Engineer: The target is an Actinomycetes protein of the polyketide cyclase / dehydrase and lipid transport family: MAVGEATTVVARPAAEILDFIMDVEAYRAVDPRLKTIKWVKREPGITTFRFRPKLMGLPGPMTTQRVALTPGERVNITPVPSAMDRVAGFAGLLECTADGSGTRVRRRLEFTFAKPFSWLMDPLLNRWLAKDVPAELARLKAHLES

The starting design is a 68-residue minibinder: GRRRRRGGDDDDDDEEERRRFEHPSPEEQARDLLKPFYFPIAVILRLVVKATGASNSILRAFVDRAFP

A model of the two together, with the target as the first chain:
Amino acid sequence: MAVGEATTVVARPAAEILDFIMDVEAYRAVDPRLKTIKWVKREPGITTFRFRPKLMGLPGPMTTQRVALTPGERVNITPVPSAMDRVAGFAGLLECTADGSGTRVRRRLEFTFAKPFSWLMDPLLNRWLAKDVPAELARLKAHLES
Amino acid sequence: GRRRRRGGDDDDDDEEERRRFEHPSPEEQARDLLKPFYFPIAVILRLVVKATGASNSILRAFVDRAFP
Repeated sequence: MAVGEATTVVARPAAEILDFIMDVEAYRAVDPRLKTIKWVKREPGITTFRFRPKLMGLPGPMTTQRVALTPGERVNITPVPSAMDRVAGFAGLLECTADGSGTRVRRRLEFTFAKPFSWLMDPLLNRWLAKDVPAELARLKAHLES
Repeated sequence: GRRRRRGGDDDDDDEEERRRFEHPSPEEQARDLLKPFYFPIAVILRLVVKATGASNSILRAFVDRAFP
């Protein structure tokens, strides 16, 4: 499994930060992994969207993801089940906790590849995510505090 | 625009498109079976191109075909 994780403090309420990531088209401003969005369906507390990801500078296969809101606390992002589950898995998290007058944001991405692919993919993704996830959070902070 | 009756729910374009999905060509069937592997293959190919000094056009050609 490959993991990227970072934290930052954003001078905005948790609800504003969580609402921002629930709007996946708006979130493209801070997340270059959202290369192309084909469609978005929004329901109370759930955003479902289909998109082409960009990972390590390469496009990936079209995928559908579900963004689930726990109000005031977090968003969990999971793929809608597909045949790709035999080769690859994904889990995304954005978690908000109080930090003085601001909000501490924890961002985590998990990528799972079936063996033997994981032997190559895990070290490459780990190295990339160690830079990519903190950079995403820095853009998120700058965007919301601007 | 072109939103008038041609884009309606009961348009023949919708029925024709649905028929195409039900009867994919042999190439489409092969692509569907290989799709889960395309990204790891693209990563491996990029590493091979870099290690061998081959033209980056090989990687671009694969990526354009795999992720149209």

Where do they meet?

Analyst: The binder's second helix lies against a greasy patch including the target's Met84, Val87, Phe117, Leu120 and Met121. Its third helix and tail reach the target loop from Arg52 to Pro61. All structures and outcomes here are computed predictions of the interface, not measurements.

Engineer: True or false: swapping R46Q on the binder would boost affinity.

Analyst: False; predicted affinity goes down. Binder Arg46, in the second helix, hydrogen-bonds to the backbone of target Met56 and rests against Leu58. With glutamine, no reliable pose emerges, leaving the cause unclear. The starting design remains the current lead.

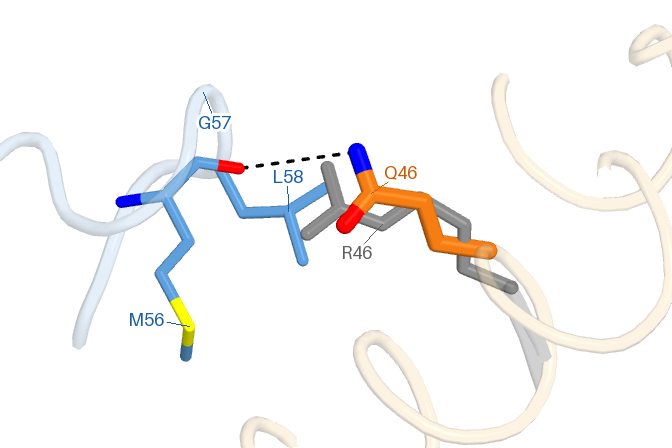
R46Q beside target Met56, Gly57 and Leu58, with the old side chain gray, the new one orange and target residues blue. Here and below, any dashes link polar atoms that lie close in one sampled model; only those that persist from model to model count as bonds in the text.

Engineer: How would P68V change engagement?

Analyst: It sharply weakens predicted engagement. The binder's terminal Pro68 makes a backbone hydrogen bond to target Arg52, and the valine candidate has no dependable placement. Proline's ring may help orient the tail here, so it stays.

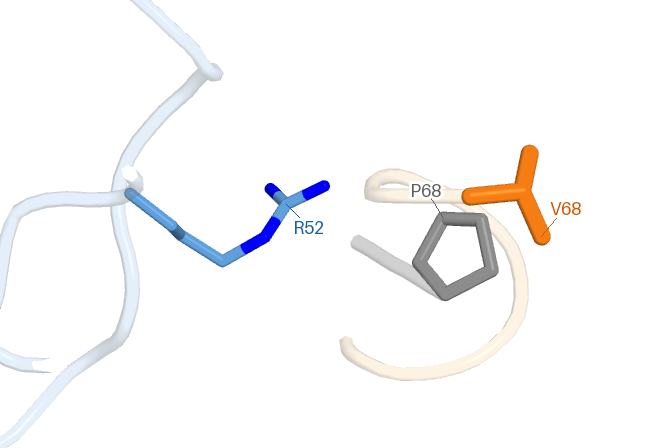
P68V beside target Arg52.

Engineer: How do F39I, I44L and F67L together alter recognition?

Analyst: Predicted recognition worsens greatly. Binder Phe39 spans target Leu55, Met56, Leu58, Pro59 and Met121; Ile44 touches Leu120; Phe67 covers Pro59 through Pro61. The candidate finds no convincing pose and is dropped. Losing two broad rings may cost packing, but no swap is isolated.

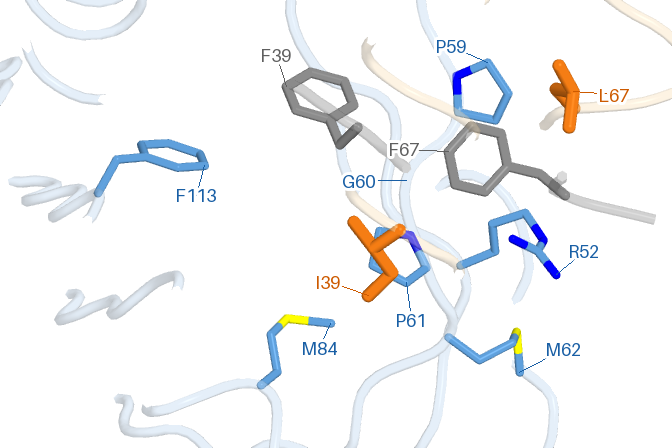
F39I and F67L laid onto the earlier pose, near target Arg52, Pro59 through Met62, Met84 and Phe113.

Engineer: Your verdict on F39N, L47F and P68L: tighter, looser or the same?

Analyst: Much looser in the model, with no trustworthy pose. The swaps put a polar amide at the binder's greasy position 39, enlarge Leu47 beside target Leu120 and remove the terminal proline. Any could contribute, and none is kept.

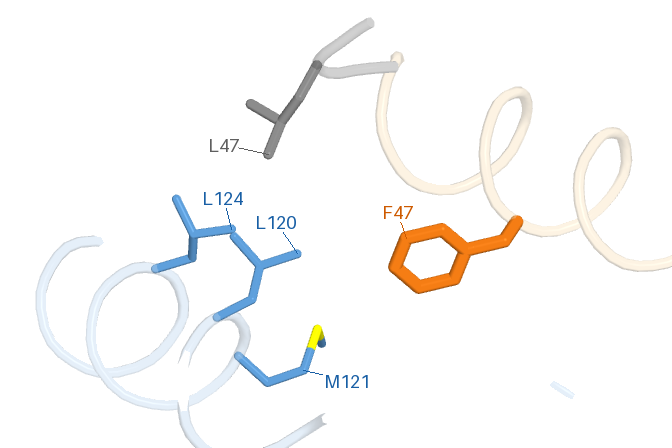
L47F laid onto the earlier pose, near target Leu120, Met121 and Leu124.

Engineer: True or false: P36F would boost affinity.

Analyst: True, predicted affinity goes up. Binder Pro36, in the second helix, touches target Met84 and Val87. Phenylalanine keeps both and adds Ala88, Phe113 and Phe117, probably filling hydrophobic space that proline cannot reach.

The pose shifts too. Binder Gln29 meets target Ser82 and hydrogen-bonds to the Ala83 backbone. Against that, binder Phe37, Pro40 and Leu47 lose target Val87, Phe113 and Leu120 respectively, and binder Glu22 nears the like-charged target Glu43. This candidate becomes the current lead.

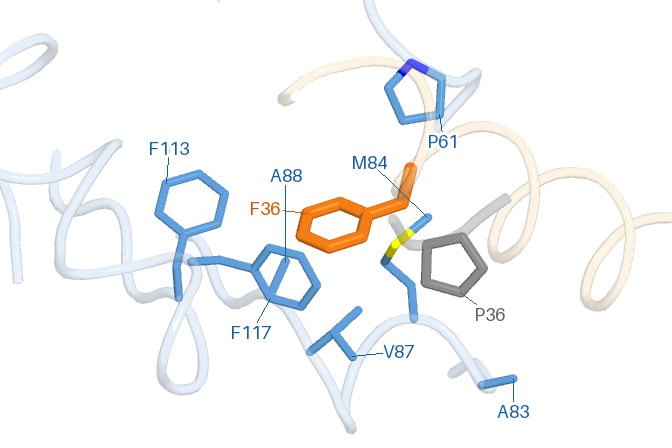
P36F among target Met84, Val87, Ala88, Phe113 and Phe117.

Engineer: How would F21M, P24V and F39Y change engagement?

Analyst: Modelled engagement weakens drastically. Binder Phe21 rests on target Trp39, Pro24 grazes Arg50 and Thr64, and Phe39 lies between the target loop and Met121. No credible pose survives, so we keep the current lead. Tyrosine's hydroxyl may suit that greasy spot poorly, though the other swaps could be responsible.

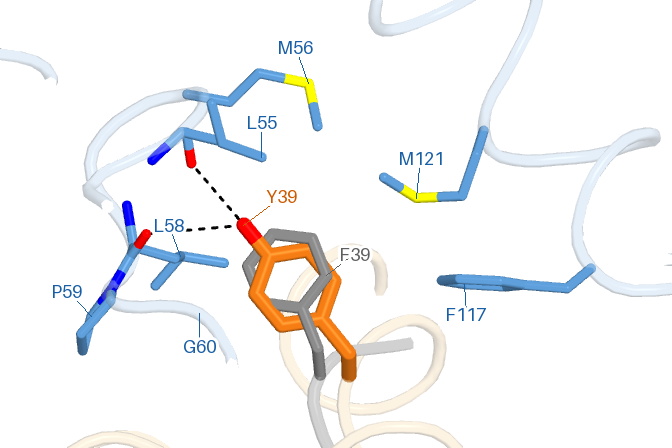
F39Y near target Leu55, Met56, Leu58, Pro59 and Met121.

Engineer: How does V63L alter recognition?

Analyst: Predicted recognition is essentially unchanged. Binder Val63, in the third helix, touches target Pro59. Leucine also reaches Leu58, but binder Phe67 loses target Pro61. The gain and loss may cancel, and valine stays.

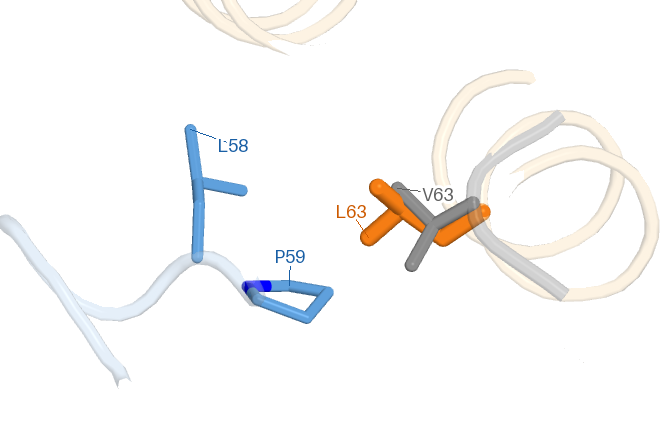
V63L beside target Leu58 and Pro59.

Engineer: And V43T: tighter, looser or the same?

Analyst: Far looser, by prediction. Binder Val43 sits against target Met121, while the threonine candidate has no reliable pose. Threonine is similar in size but trades a methyl for a hydroxyl, suggesting that this spot needs a nonpolar group. Valine remains.

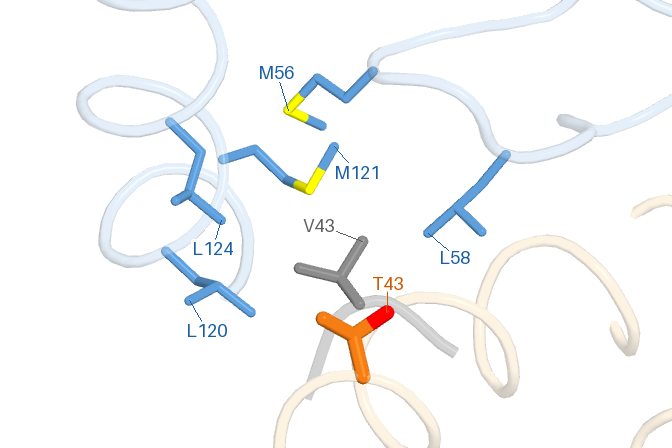
V43T near target Met56, Leu58, Leu120, Met121 and Leu124.

Engineer: True or false: F21Y would boost affinity.

Analyst: False; computed affinity stays about level. Phe21, in the binder's first helix, touches target Trp39, whereas tyrosine has no steady partner. That contact seems dispensable, but the swap brings no advantage and is left out.

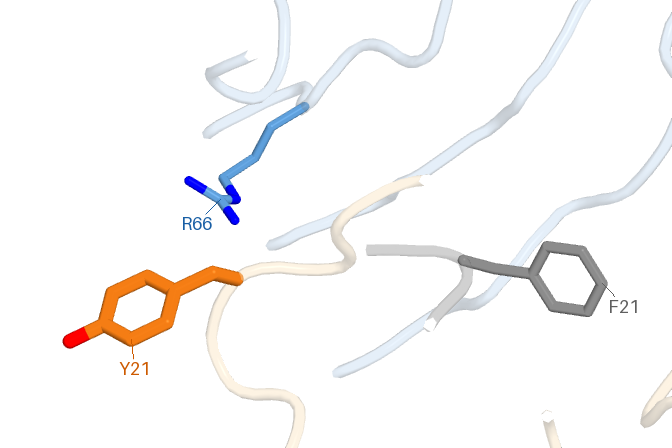
F21Y near target Arg66, with the old binder laid onto the new pose.

Engineer: How would V63Q change engagement?

Analyst: It greatly weakens expected engagement. Binder Val63's contact with target Pro59 gives way to an uncertain pose, so the candidate is dropped. Since leucine is tolerated, polarity is a likelier problem than extra length.

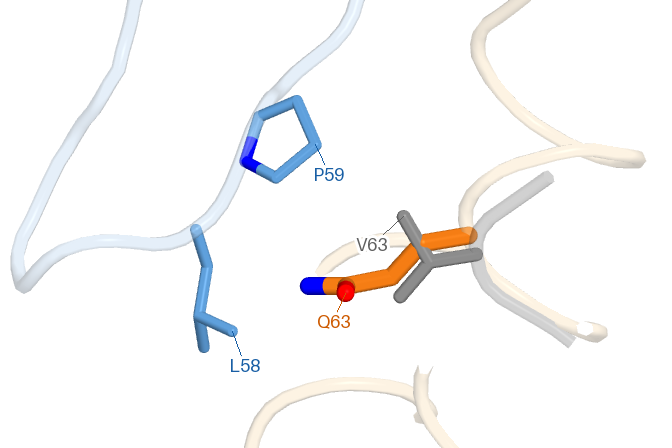
V63Q beside target Leu58 and Pro59.

Engineer: How do H23E, E27A and K35E alter recognition?

Analyst: Predicted recognition improves, giving a new current lead. Binder Lys35 touches target Pro61. Glutamate keeps that contact and adds a salt bridge to Arg52 and a hydrogen bond to the Met62 backbone. Binder His23 rests on target Val80, while Glu23 only brushes Val80 and Pro81. Position 27 has no steady contact either way.

Elsewhere, binder Glu22 pairs with target Arg66, binder Pro68 regains its bond to target Arg52, and binder Phe39 replaces Phe67 on target Pro61. An acid facing arginine is a plausible explanation, but the three swaps share the credit.

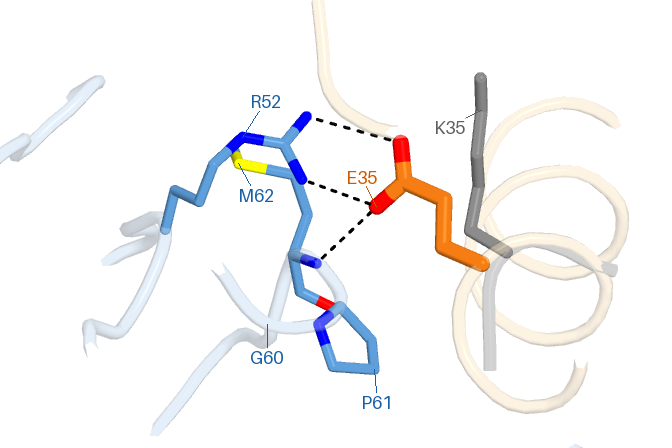
K35E beside target Arg52, Gly60, Pro61 and Met62.

Engineer: What is the verdict on P40I?

Analyst: Tighter in the model, so it joins the current lead. Binder Ile40 touches target Phe117 and Met121, just as proline does. Binder Glu23, Leu33 and Leu47 gain packing on target Val80, Val87 and Leu124 respectively. Meanwhile, binder Phe39 loses target Met56 and Pro59, and the tail's bond to target Arg52 disappears. Isoleucine restores a backbone NH and may steady the helix, though the contacts alone don't settle the reason.

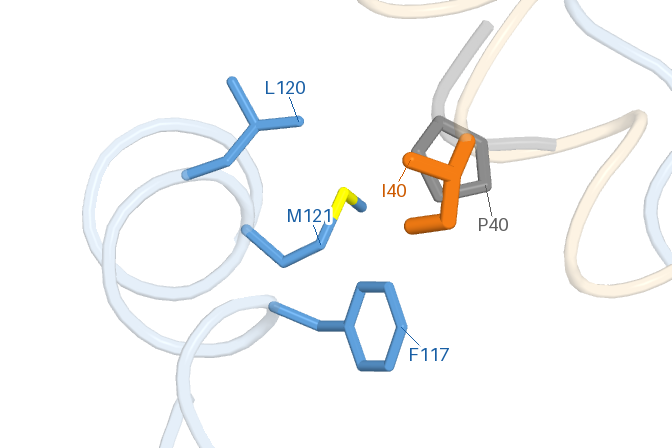
P40I beside target Phe117, Leu120 and Met121.

Engineer: True or false: G1S, D14E and R46Q together would boost affinity.

Analyst: False; predicted affinity holds roughly level, and none is adopted. Binder positions 1 and 14 have no steady contacts before or after. Gln46 keeps arginine's hold on the target's Met56 backbone and Leu58, and binder Ala42 settles against that leucine. R46Q alone hurts the starting design, so perhaps the improved interface now accommodates it.

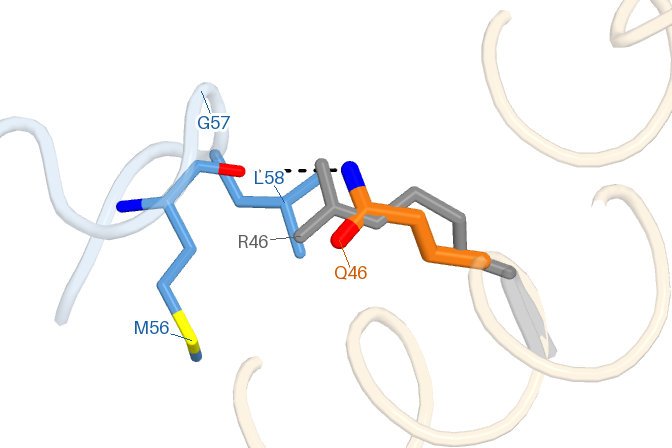
R46Q beside target Met56, Gly57 and Leu58.

Engineer: How would A42I change engagement?

Analyst: It weakens predicted engagement. Binder Ala42 just skims target Leu58. Isoleucine packs against it, and binder Phe39 recovers target Pro59, so the contacts don't explain the decline. A branched side chain may suit this helix position less well. Alanine stays.

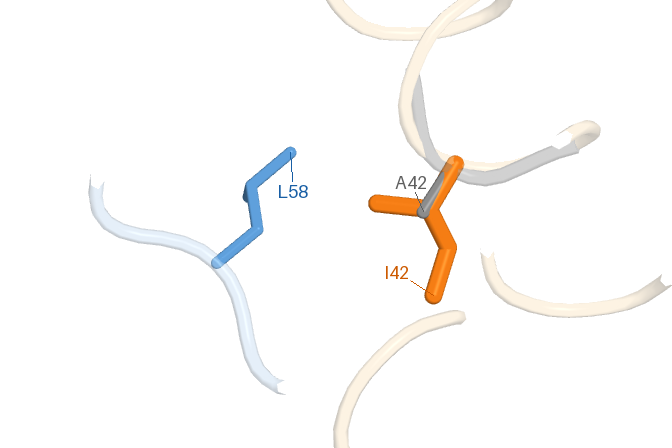
A42I beside target Leu58.

Engineer: How does L47Y alter recognition?

Analyst: Modelled recognition is about the same. Binder Leu47 touches target Leu124; tyrosine makes no lasting contact, while binder Leu59 picks up target Leu58. Position 47 looks peripheral, and the current lead stands.

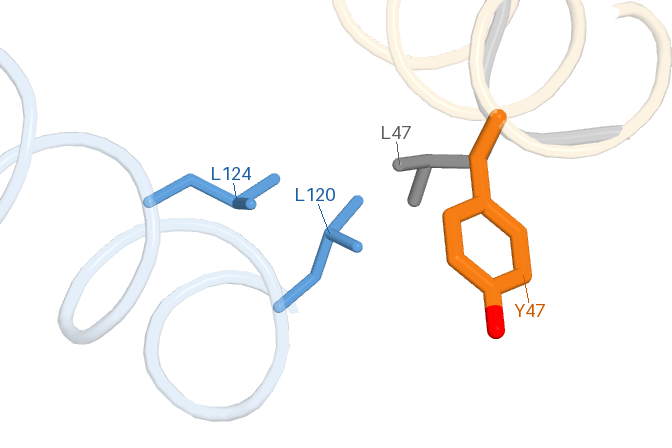
L47Y near target Leu120 and Leu124.

Engineer: Is R19N tighter, looser or the same?

Analyst: About the same, by prediction. Neither residue at this spot in the binder's first helix holds a target contact, which probably explains why losing the charge matters little. Arginine stays.

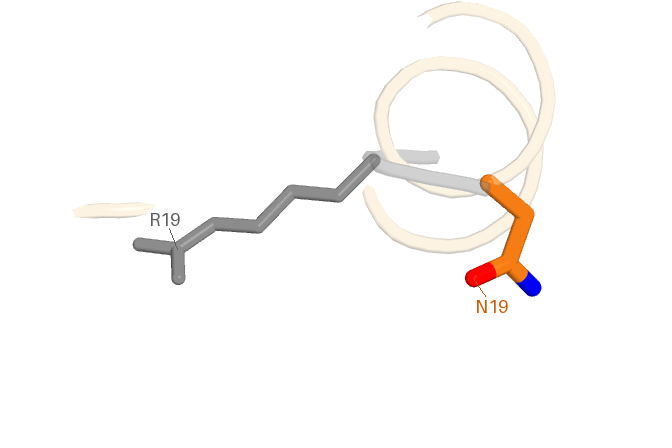
R19N with the old binder laid onto the new pose and no target residue close enough to draw.

Engineer: True or false: E23D would boost affinity.

Analyst: False; expected affinity barely moves. Glu23, in a binder loop, rests on target Val80, and the shorter aspartate only grazes it. That contact appears to contribute little, and the swap isn't kept.

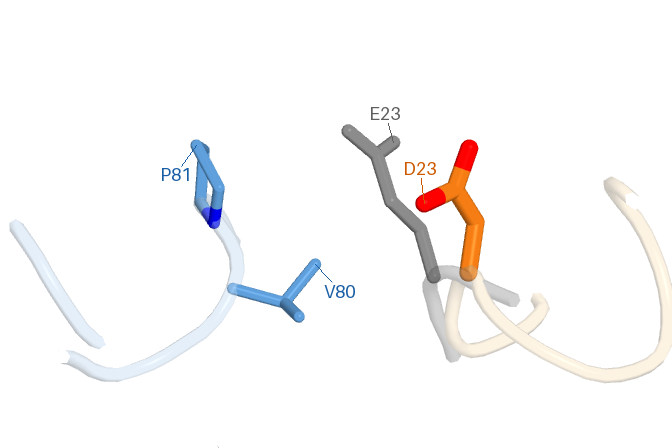
E23D beside target Val80 and Pro81.

Engineer: How would E23Y change engagement?

Analyst: It leaves predicted engagement much as it is. The binder's tyrosine keeps glutamate's contact with target Val80 and adds Pro81, without a clear benefit. The position seems tolerant of both size and charge, and glutamate stays.

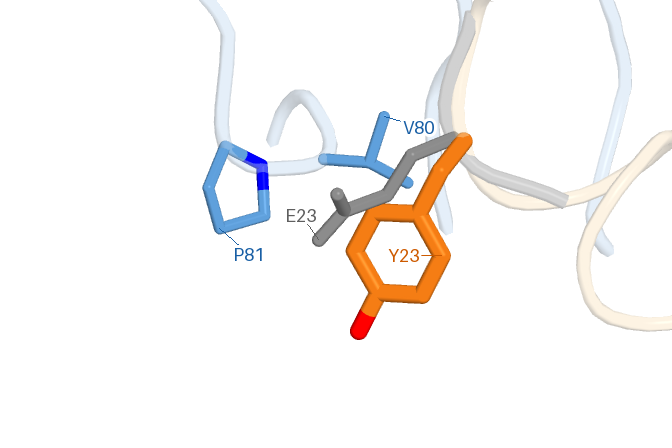
E23Y beside target Val80 and Pro81.

Engineer: Which design comes out best overall?

Analyst: The one carrying P36F, H23E, E27A, K35E and P40I. It is predicted to bind far better than the start, with a confidently modelled interface: GRRRRRGGDDDDDDEEERRRFEEPSPAEQARDLLEFFYFIIAVILRLVVKATGASNSILRAFVDRAFP

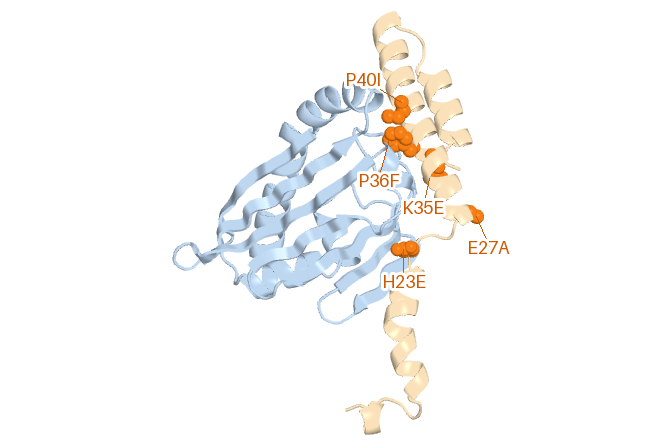
The final complex, with the target pale blue, the binder pale orange and side chains that differ from the start as orange spheres.

Engineer: What does this target want from a binder?

Analyst: The predictions favor a hydrophobic face on the second helix. Binder Phe36 reaches across target Met84, Val87, Phe113 and Phe117, and Phe39 links the target loop to Met121. Nonpolar Ile40, Val43 and Ile44 on the binder cover target Phe117, Leu120 and Met121. Valine or leucine at binder position 63 meets target Pro59, as does binder Phe67.

Around that core, they favor acids facing arginines: binder Glu35 with target Arg52, and binder Glu28 and Asp32 with target Arg50, though no swap isolates those pairs. Binder position 46 bonds to the target's Met56 backbone, with arginine the safer choice.

They argue against polar side chains at binder positions 43 and 63, isoleucine at 42 and, at least in the starting design, valine at 68. Every candidate replacing binder Phe39 fares much worse, although always with other swaps alongside. The swaps at 19, 21, 23 and 47, each taken alone, change predicted binding little, so those positions look less promising than the hydrophobic core.